Interviewer: The target is a pentapeptide repeat-containing protein from Christiangramia: MGLSFDQCEMFGFNFKAQNGIFDHSSFYKVRLPGFQAQNCSFKNVDFTEAILKEAHFKGSDFTNAIFERTELEKADLLNTSNLRLDPEVNLIKQAKLDLEALPGLLTKFSLNIKQ

The starting nanobody, numbered sequentially, is: DVQLVESGGGLVQAGGSLRLSCAASGFTFSNSIMYWGRQAPGKGREWVSGIISGNGITAYASSVKGRFTISRDNAKNTLYLQMNNLKPEDTALYYCVKEGYKPLSDKQVVIDDDYWGQGTQVTVSS

Backbone model:
């Protein structure tokens, strides 16, 4: 059973969700700059239009997460799993990633797999 | 800084072949993810084929799979696109593109803008 955080706003960078399980939740249009979400599970989460600038997602799992028009500038995405997003429709400049995660940002390499 | 210079375009009859080249400089080519894009008259830019550094994985748009082959020569800092069995719908300006990232460490990167070359025209007559 997922939870909805739609359009939620938090003050500053104090929100901490380390080791959280948010699978099947919605973060549609949330505003959580600096979101502390290390080692979380975000399987099947909707991040459409979320503002997550400078968020800390180190170690988190994004299996089947949706990123459309998501703001992830300067986010820490090191050691994440299953990150897949199109950089042409998301703002991800200056985000930190493992080199091995770059194919997930090139959804073009994986388009036929989802059929 | 980053320079991408495409060549090898031209006029060719349907069914023919061309080999595009992209001379790259200003970055560590062997560790870069590279791709070819194209823009046909009256259409937006279209991803054509890509090659991932480190493990040699290649991918192709469905419209060119089986006809086009992407390759790279790391000793010459050159990206290639072999285009066989060309069709009129392949007519486009073809761009060499470097995926935008900067090294943070041996296995970690920071995302940056993609860098696009000037393009080389391919025209396929019927």
């Amino acid at each position: 059973m997922g939870l909805s955080f739609d359009q939620c706003e938090m003050f500053g960078f104090n929100f901490k969700a380390q080791n959280g399980i948010f699978d099947h939740s919605s973060f549609y249009k949330v505003r959580l700059p600096g979101f502390q979400a290390q080692n979380c599970s975000f399987k099947n989460v909707d991040f459409t239009e979320a503002i997550l600038k400078e968020a800390h997602f180190k170690g988190s799992d994004f299996t089947n997460a949706i990123f459309e028009r998501t703001e992830l500038e300067k986010a820490d995405l090191l050691n994440t799993s299953n990150l897949r997003l199109d950089p042409e429709v998301n703002l991800i400049k200056q985000a930190k990633l493992d080199l091995e995660a770059l194919p997930g940002l090139l959804t073009k390499f994986s388009l036929n797999i989802k059929q | 800084d980053v320079q991408l210079v495409e060549s090898g375009g031209g006029l060719v009859q349907a069914g023919g072949s061309l080999r595009l080249s992209c001379a790259a400089s200003g970055f560590t080519f062997s560790n870069s993810i590279m791709y070819w894009g194209r823009q046909a008259p009256g259409k937006g830019r279209e991803w054509v084929s890509g090659i991932i550094s480190g493990n040699g994985i290649t991918a192709y748009a469905s419209s060119v799979k089986g006809r086009f082959t992407i390759s790279r020569d790391n000793a010459k800092n050159t990206l290639y696109l072999q285009m066989n069995n060309l069709k009129p719908e392949d007519t486009a300006l073809y761009y060499c593109v470097k995926e935008g990232y900067k090294p943070l460490s041996d296995k970690q990167v920071v995302i940056d803008d993609d860098y696009w070359g000037q393009g080389t025209q391919v025209t396929v007559s019927s």

Designer: All structures and outcomes here are computed predictions, not measurements.

Interviewer: The first design changes the binder's CDR3: E to K at position 99, Y to L at 101, S to G at 105 and V to L at 110. What happens?

Designer: Computed binding goes down. Neither version has a reliable placement on the target, so contacts cannot explain it. The starting design remains the incumbent.

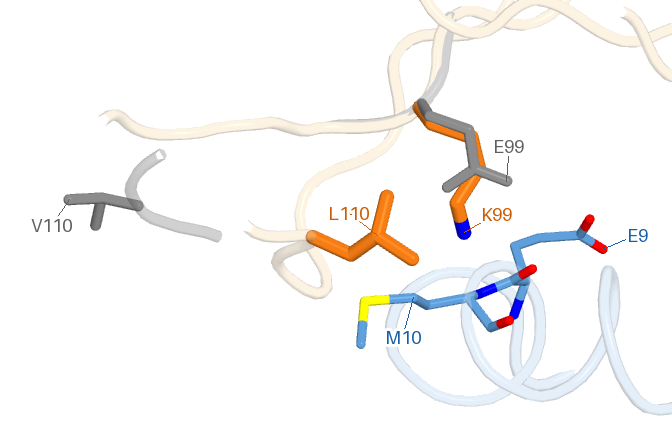
V to L at position 110 and E to K at 99 near target E9 and M10, with the old binder overlaid on the new pose, old side chains gray, new ones orange and target residues blue. The close-ups each come from a single predicted structure, whose polar contacts are dashed; the discussion ignores those that don't recur across predictions.

Interviewer: What about Y to F at position 35, G to Y at 50, V to M at 109 and D to V at 112?

Designer: Predicted binding drops. Adding hydrophobic character across the three loops produces no dependable pose.

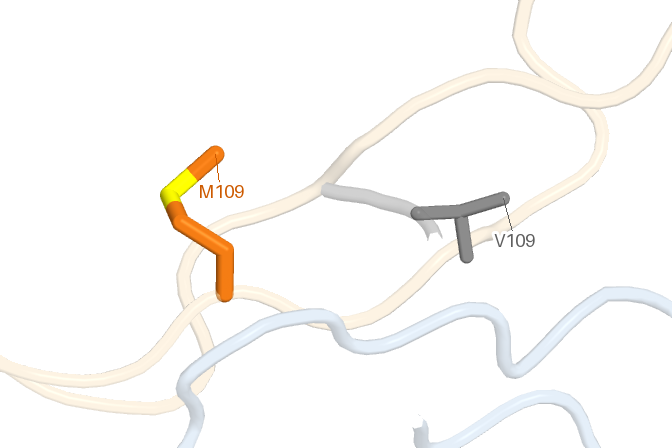
V to M at position 109, overlaid on the new pose, with no target residue nearby.

Interviewer: And Y to V at position 101, I to L at 111, and D to I at both 112 and 113?

Designer: Down again for computed binding. Trading CDR3's aspartates for greasy side chains leaves the docking uncertain.

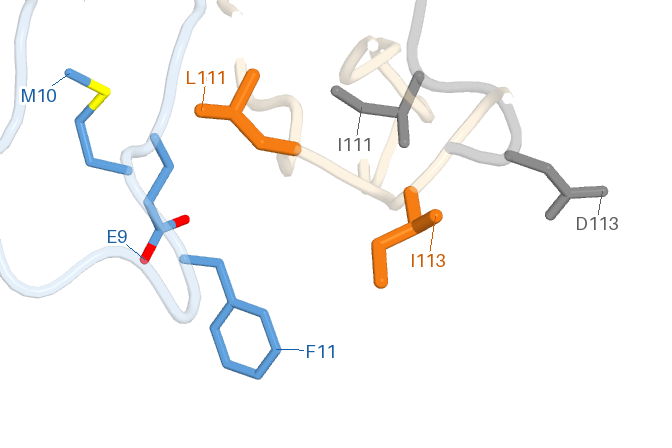
I to L at position 111 and D to I at 113, overlaid near target E9, M10 and F11.

Interviewer: S to T at position 53, Y to L at 101 and K to G at 107?

Designer: Computed binding holds about level, still without a trustworthy pose. The incumbent stays.

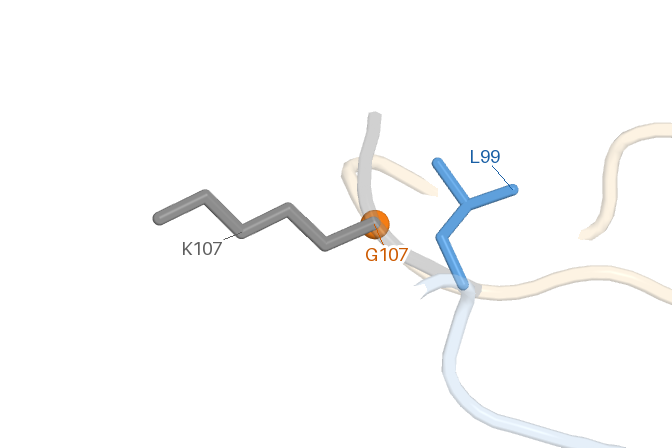
K to G at position 107 beside target L99.

Interviewer: How do K to D at position 107 and D to N at 113 fare?

Designer: They send predicted binding down. One CDR3 charge is reversed and another removed, but neither has an identifiable partner.

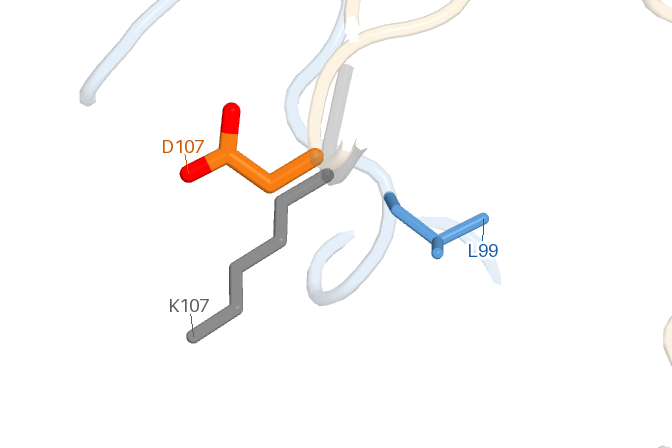
K to D at position 107 beside target L99.

Interviewer: Take I to T at position 52, Y to Q at 101, I to E at 111 and D to G at 112.

Designer: Computed binding falls. Polar residues replace both isoleucines, and the placement remains unresolved.

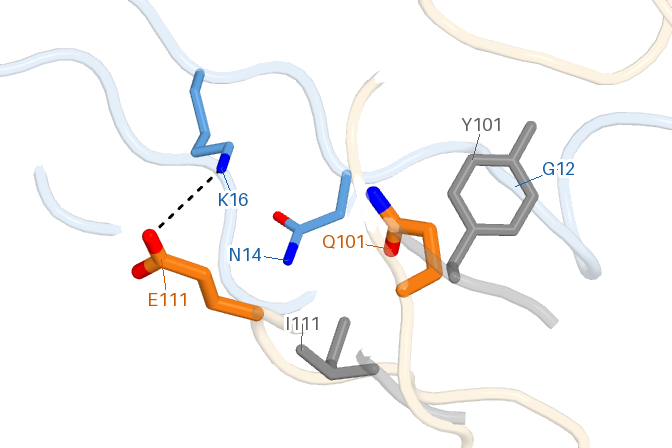
I to E at position 111 and Y to Q at 101, overlaid near target G12, N14 and K16.

Interviewer: Y to G at position 101, Q to R at 108, D to E at 112 and D to F at 113?

Designer: That also lowers modelled binding, with no credible interface to show why.

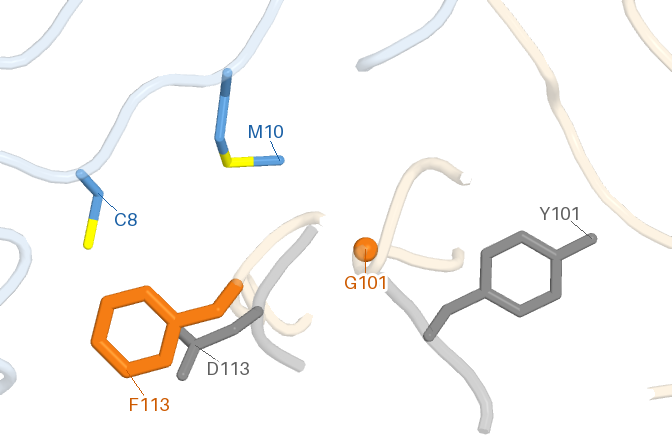
D to F at position 113 and Y to G at 101, overlaid near target C8 and M10.

Interviewer: Suppose Y to G at position 101 comes with K to R at 107 and Q to Y at 108.

Designer: Computed binding goes down, and the binder still settles nowhere convincingly. No substitution so far carries forward.

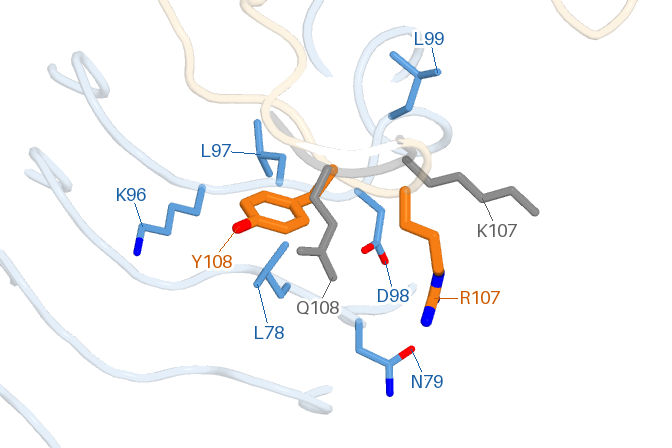
Q to Y at position 108 and K to R at 107 near target L78, N79 and K96 through L99.

Interviewer: What of G to F at position 54 and A to G at 59, in CDR2?

Designer: Computed binding goes up, and a credible pose appears. Binder F54 rests against target P103, while binder G59 grazes target F109. An aromatic ring suits proline's nonpolar face, and glycine may make room for a closer approach, though their effects cannot be separated. This becomes the incumbent.

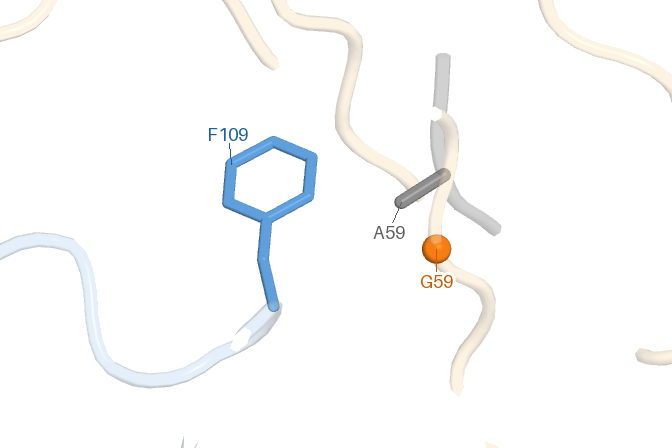
A to G at position 59 beside target F109.

Interviewer: On that incumbent, V to M at position 110 and D to G at 113?

Designer: Predicted binding goes down. Binder V110 lies against target Q94, and binder D113 forms a salt bridge with target K93. With both replaced, the pose becomes unreliable, perhaps because this interface has little other support to spare.

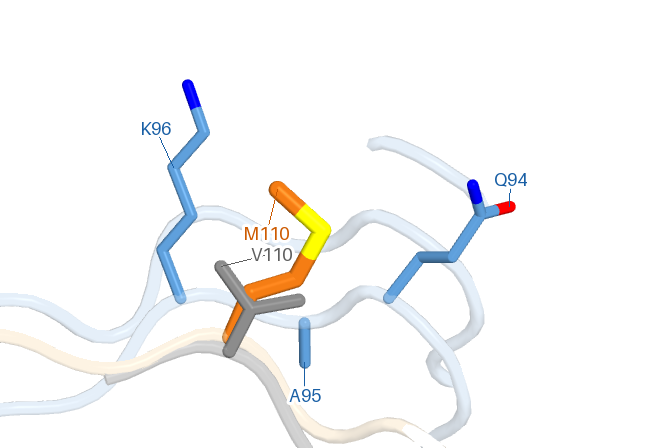
V to M at position 110 near target Q94, A95 and K96.

Interviewer: I to L at position 51 and F to L at 54?

Designer: The pair takes computed binding down and unsettles the pose. In the incumbent, binder I51 only brushes target F109, whereas binder F54 sits against target P103. Losing the ring is a plausible cause, but reshaping position 51 could matter too.

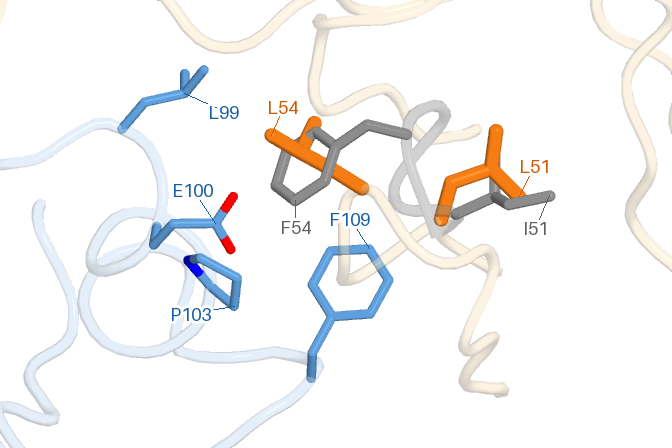
F to L at position 54 and I to L at 51, laid onto the earlier pose near target P103 and F109.

Interviewer: How about I to V at position 33, E to L at 99 and V to M at 110?

Designer: Computed binding rises, and all three are kept. Binder residue 33 retains target L106 but releases target L102 and F109. Binder residue 99 shifts from target L106 to L102, and binder Y35 picks up target F109. Binder M110 keeps target Q94 and reaches K96 as well. Removing a charge from this hydrophobic patch may help, though no design isolates that substitution.

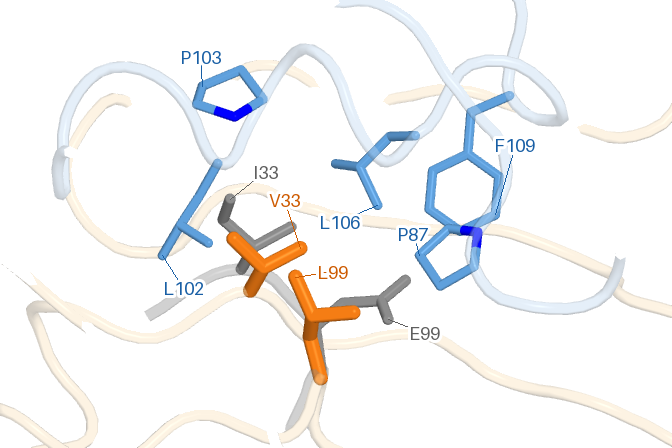
I to V at position 33 and E to L at 99 near target P87, L102, L106 and F109.

Interviewer: Y to V at position 101, Q to Y at 108 and V to R at 109?

Designer: Predicted binding goes down sharply, and no reliable pose survives. The incumbent's Y101 touches target L99 and L102, and its Q108 touches target L78. Its V109 nestles among target L97, L99 and L102, with a backbone hydrogen bond to L97. A charged arginine probably suits those leucines poorly, although the other substitutions may contribute.

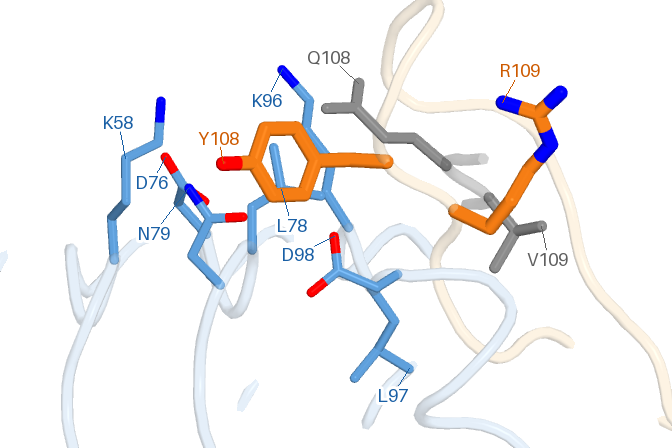
V to R at position 109 and Q to Y at 108, laid onto the earlier pose near target L78, K96 and L97.

Interviewer: Consider S to T at position 53, G to D at 56, Y to L at 101 and D to G at 113.

Designer: Computed binding goes up, making this the incumbent. Binder residue 53 still has no lasting contact, and binder D56 skims target N112. Binder L101 keeps target L102 but loses L99, and the salt bridge to target K93 fades to a faint touch.

Those changes hardly explain the gain, but packing shifts elsewhere. Binder Y35, W47 and I52 gain target L106, E88 and L102 respectively, while binder V33 loses target L106 and binder V109 loses target L102. The binder may simply seat better. M110 and G113, unfavorable together earlier, now coexist, so context appears to matter.

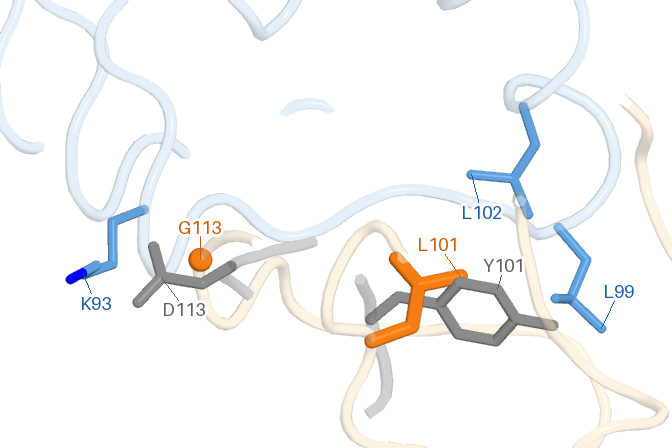
Y to L at position 101 and D to G at 113 near target K93, L99 and L102.

Interviewer: Y to N at position 35 and N to F at 55?

Designer: Modelled binding falls steeply, and the placement turns uncertain. The incumbent's Y35 leans on target L106 and F109, while its N55 has no consistent partner. That makes the lost tyrosine the likelier cause, since a small polar asparagine cannot cover the same nonpolar surface.

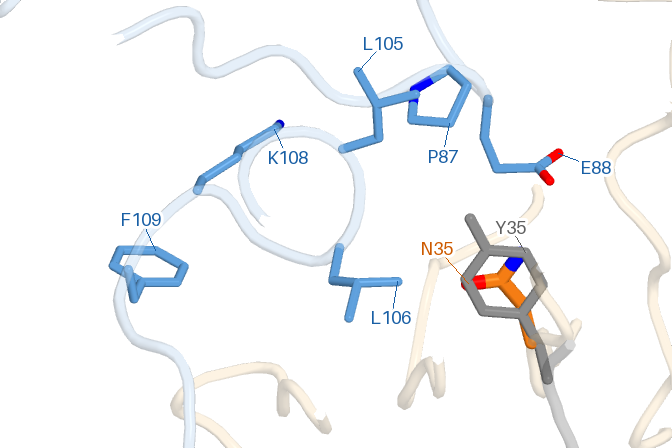
Y to N at position 35 near target E88, L106, K108 and F109.

Interviewer: What follows from N to I at position 31, I to F at 52 and V to Q at 109?

Designer: A large drop in computed binding, with no dependable pose. The incumbent's N31 makes no stable contact, but its I52 fits against target L102, P103 and L106, and its V109 against target L97 and L99. Phenylalanine may crowd the first site, and glutamine brings a polar amide to the second.

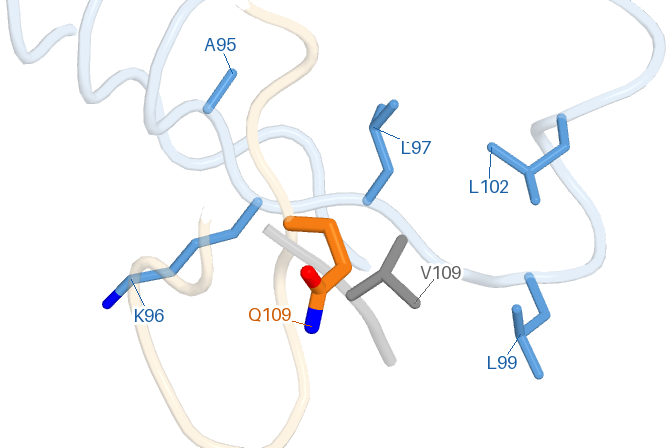
V to Q at position 109, laid onto the earlier pose near target L97, L99 and L102.

Interviewer: T to Y at position 58 and V to F at 109?

Designer: Predicted binding goes up, and both join the incumbent. Binder Y58 preserves the backbone hydrogen bond to target N112 and adds packing against it. Binder F109 preserves the backbone bond to target L97, while its packing moves from target L97 and L99 to L99 and L102. The rings plausibly bury more surface without disturbing the backbone pairing.

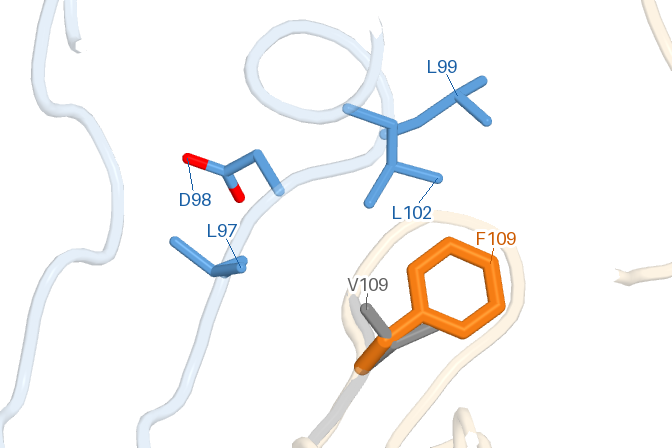
V to F at position 109 near target L97, L99 and L102.

Interviewer: And I to V at position 52 with Y to D at 58?

Designer: Computed binding goes far down, so the incumbent stands. The shorter binder V52 holds target P103 and L106 but misses L102. Binder D58 loses both the hydrogen bond and the packing with target N112, merely grazing L106 and S110. Binder D114 no longer sits near the like-charged target E88, but any relief is apparently too small to compensate.

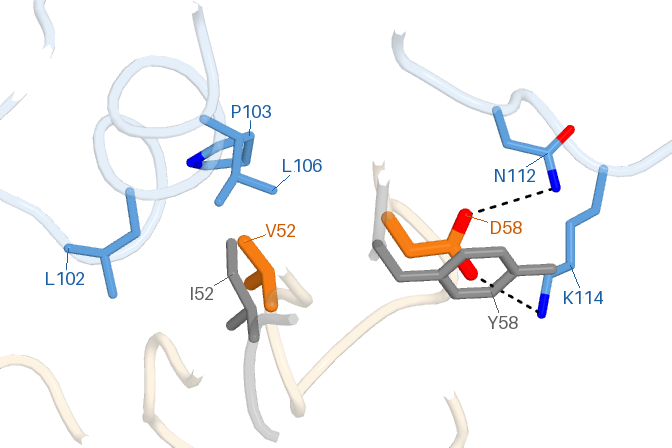
I to V at position 52 and Y to D at 58 near target L102, P103, L106 and N112.

Interviewer: Which design is best overall?

Designer: The one that introduces Y58 and F109 into the binder: DVQLVESGGGLVQAGGSLRLSCAASGFTFSNSVMYWGRQAPGKGREWVSGIITFNDIYGYASSVKGRFTISRDNAKNTLYLQMNNLKPEDTALYYCVKLGLKPLSDKQFMIDGDYWGQGTQVTVSS

It also carries V33, T53, F54, D56, G59, L99, L101, M110 and G113. Its computed binding is far above the start's, though confidence in the predicted interface is only moderate.

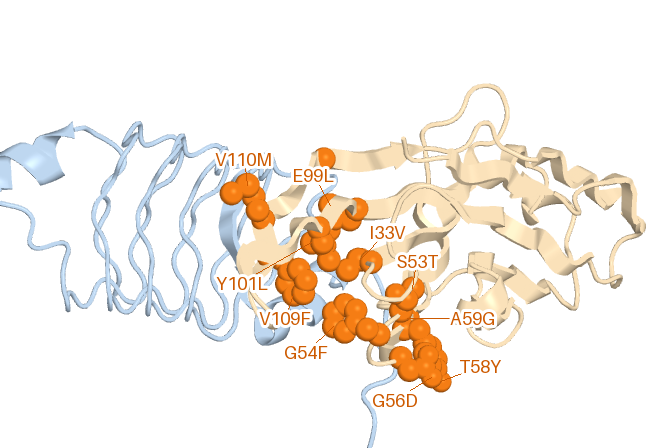
The whole final complex, with the target pale blue, the binder pale orange and side chains that differ from the start as orange spheres.

Interviewer: What does this target want from a binder?

Designer: The predictions favor backbone pairing around a hydrophobic center. In CDR3, binder K107, F109 and I111 hydrogen-bond to the target backbone along Q94 to L99. Binder Y58 and Y60 do likewise with target N112 and S110.

The target's helical L99, L102, P103 and L106, with its neighboring F109, favor nonpolar cover. The binder supplies that through aromatics at 35, 47, 54 and 109, isoleucine at 52, and aliphatic residues at 33 and 101. The better designs also have leucine at binder position 99, and the best has tyrosine at 58. The salt bridge to target K93 appears dispensable once other packing is in place.

The predictions disfavor designs with arginine or glutamine at binder position 109, asparagine at 35, leucine at 54, aspartate at 58, or threonine, valine or phenylalanine at 52. Because substitutions always come in groups here, each single-position preference remains an inference.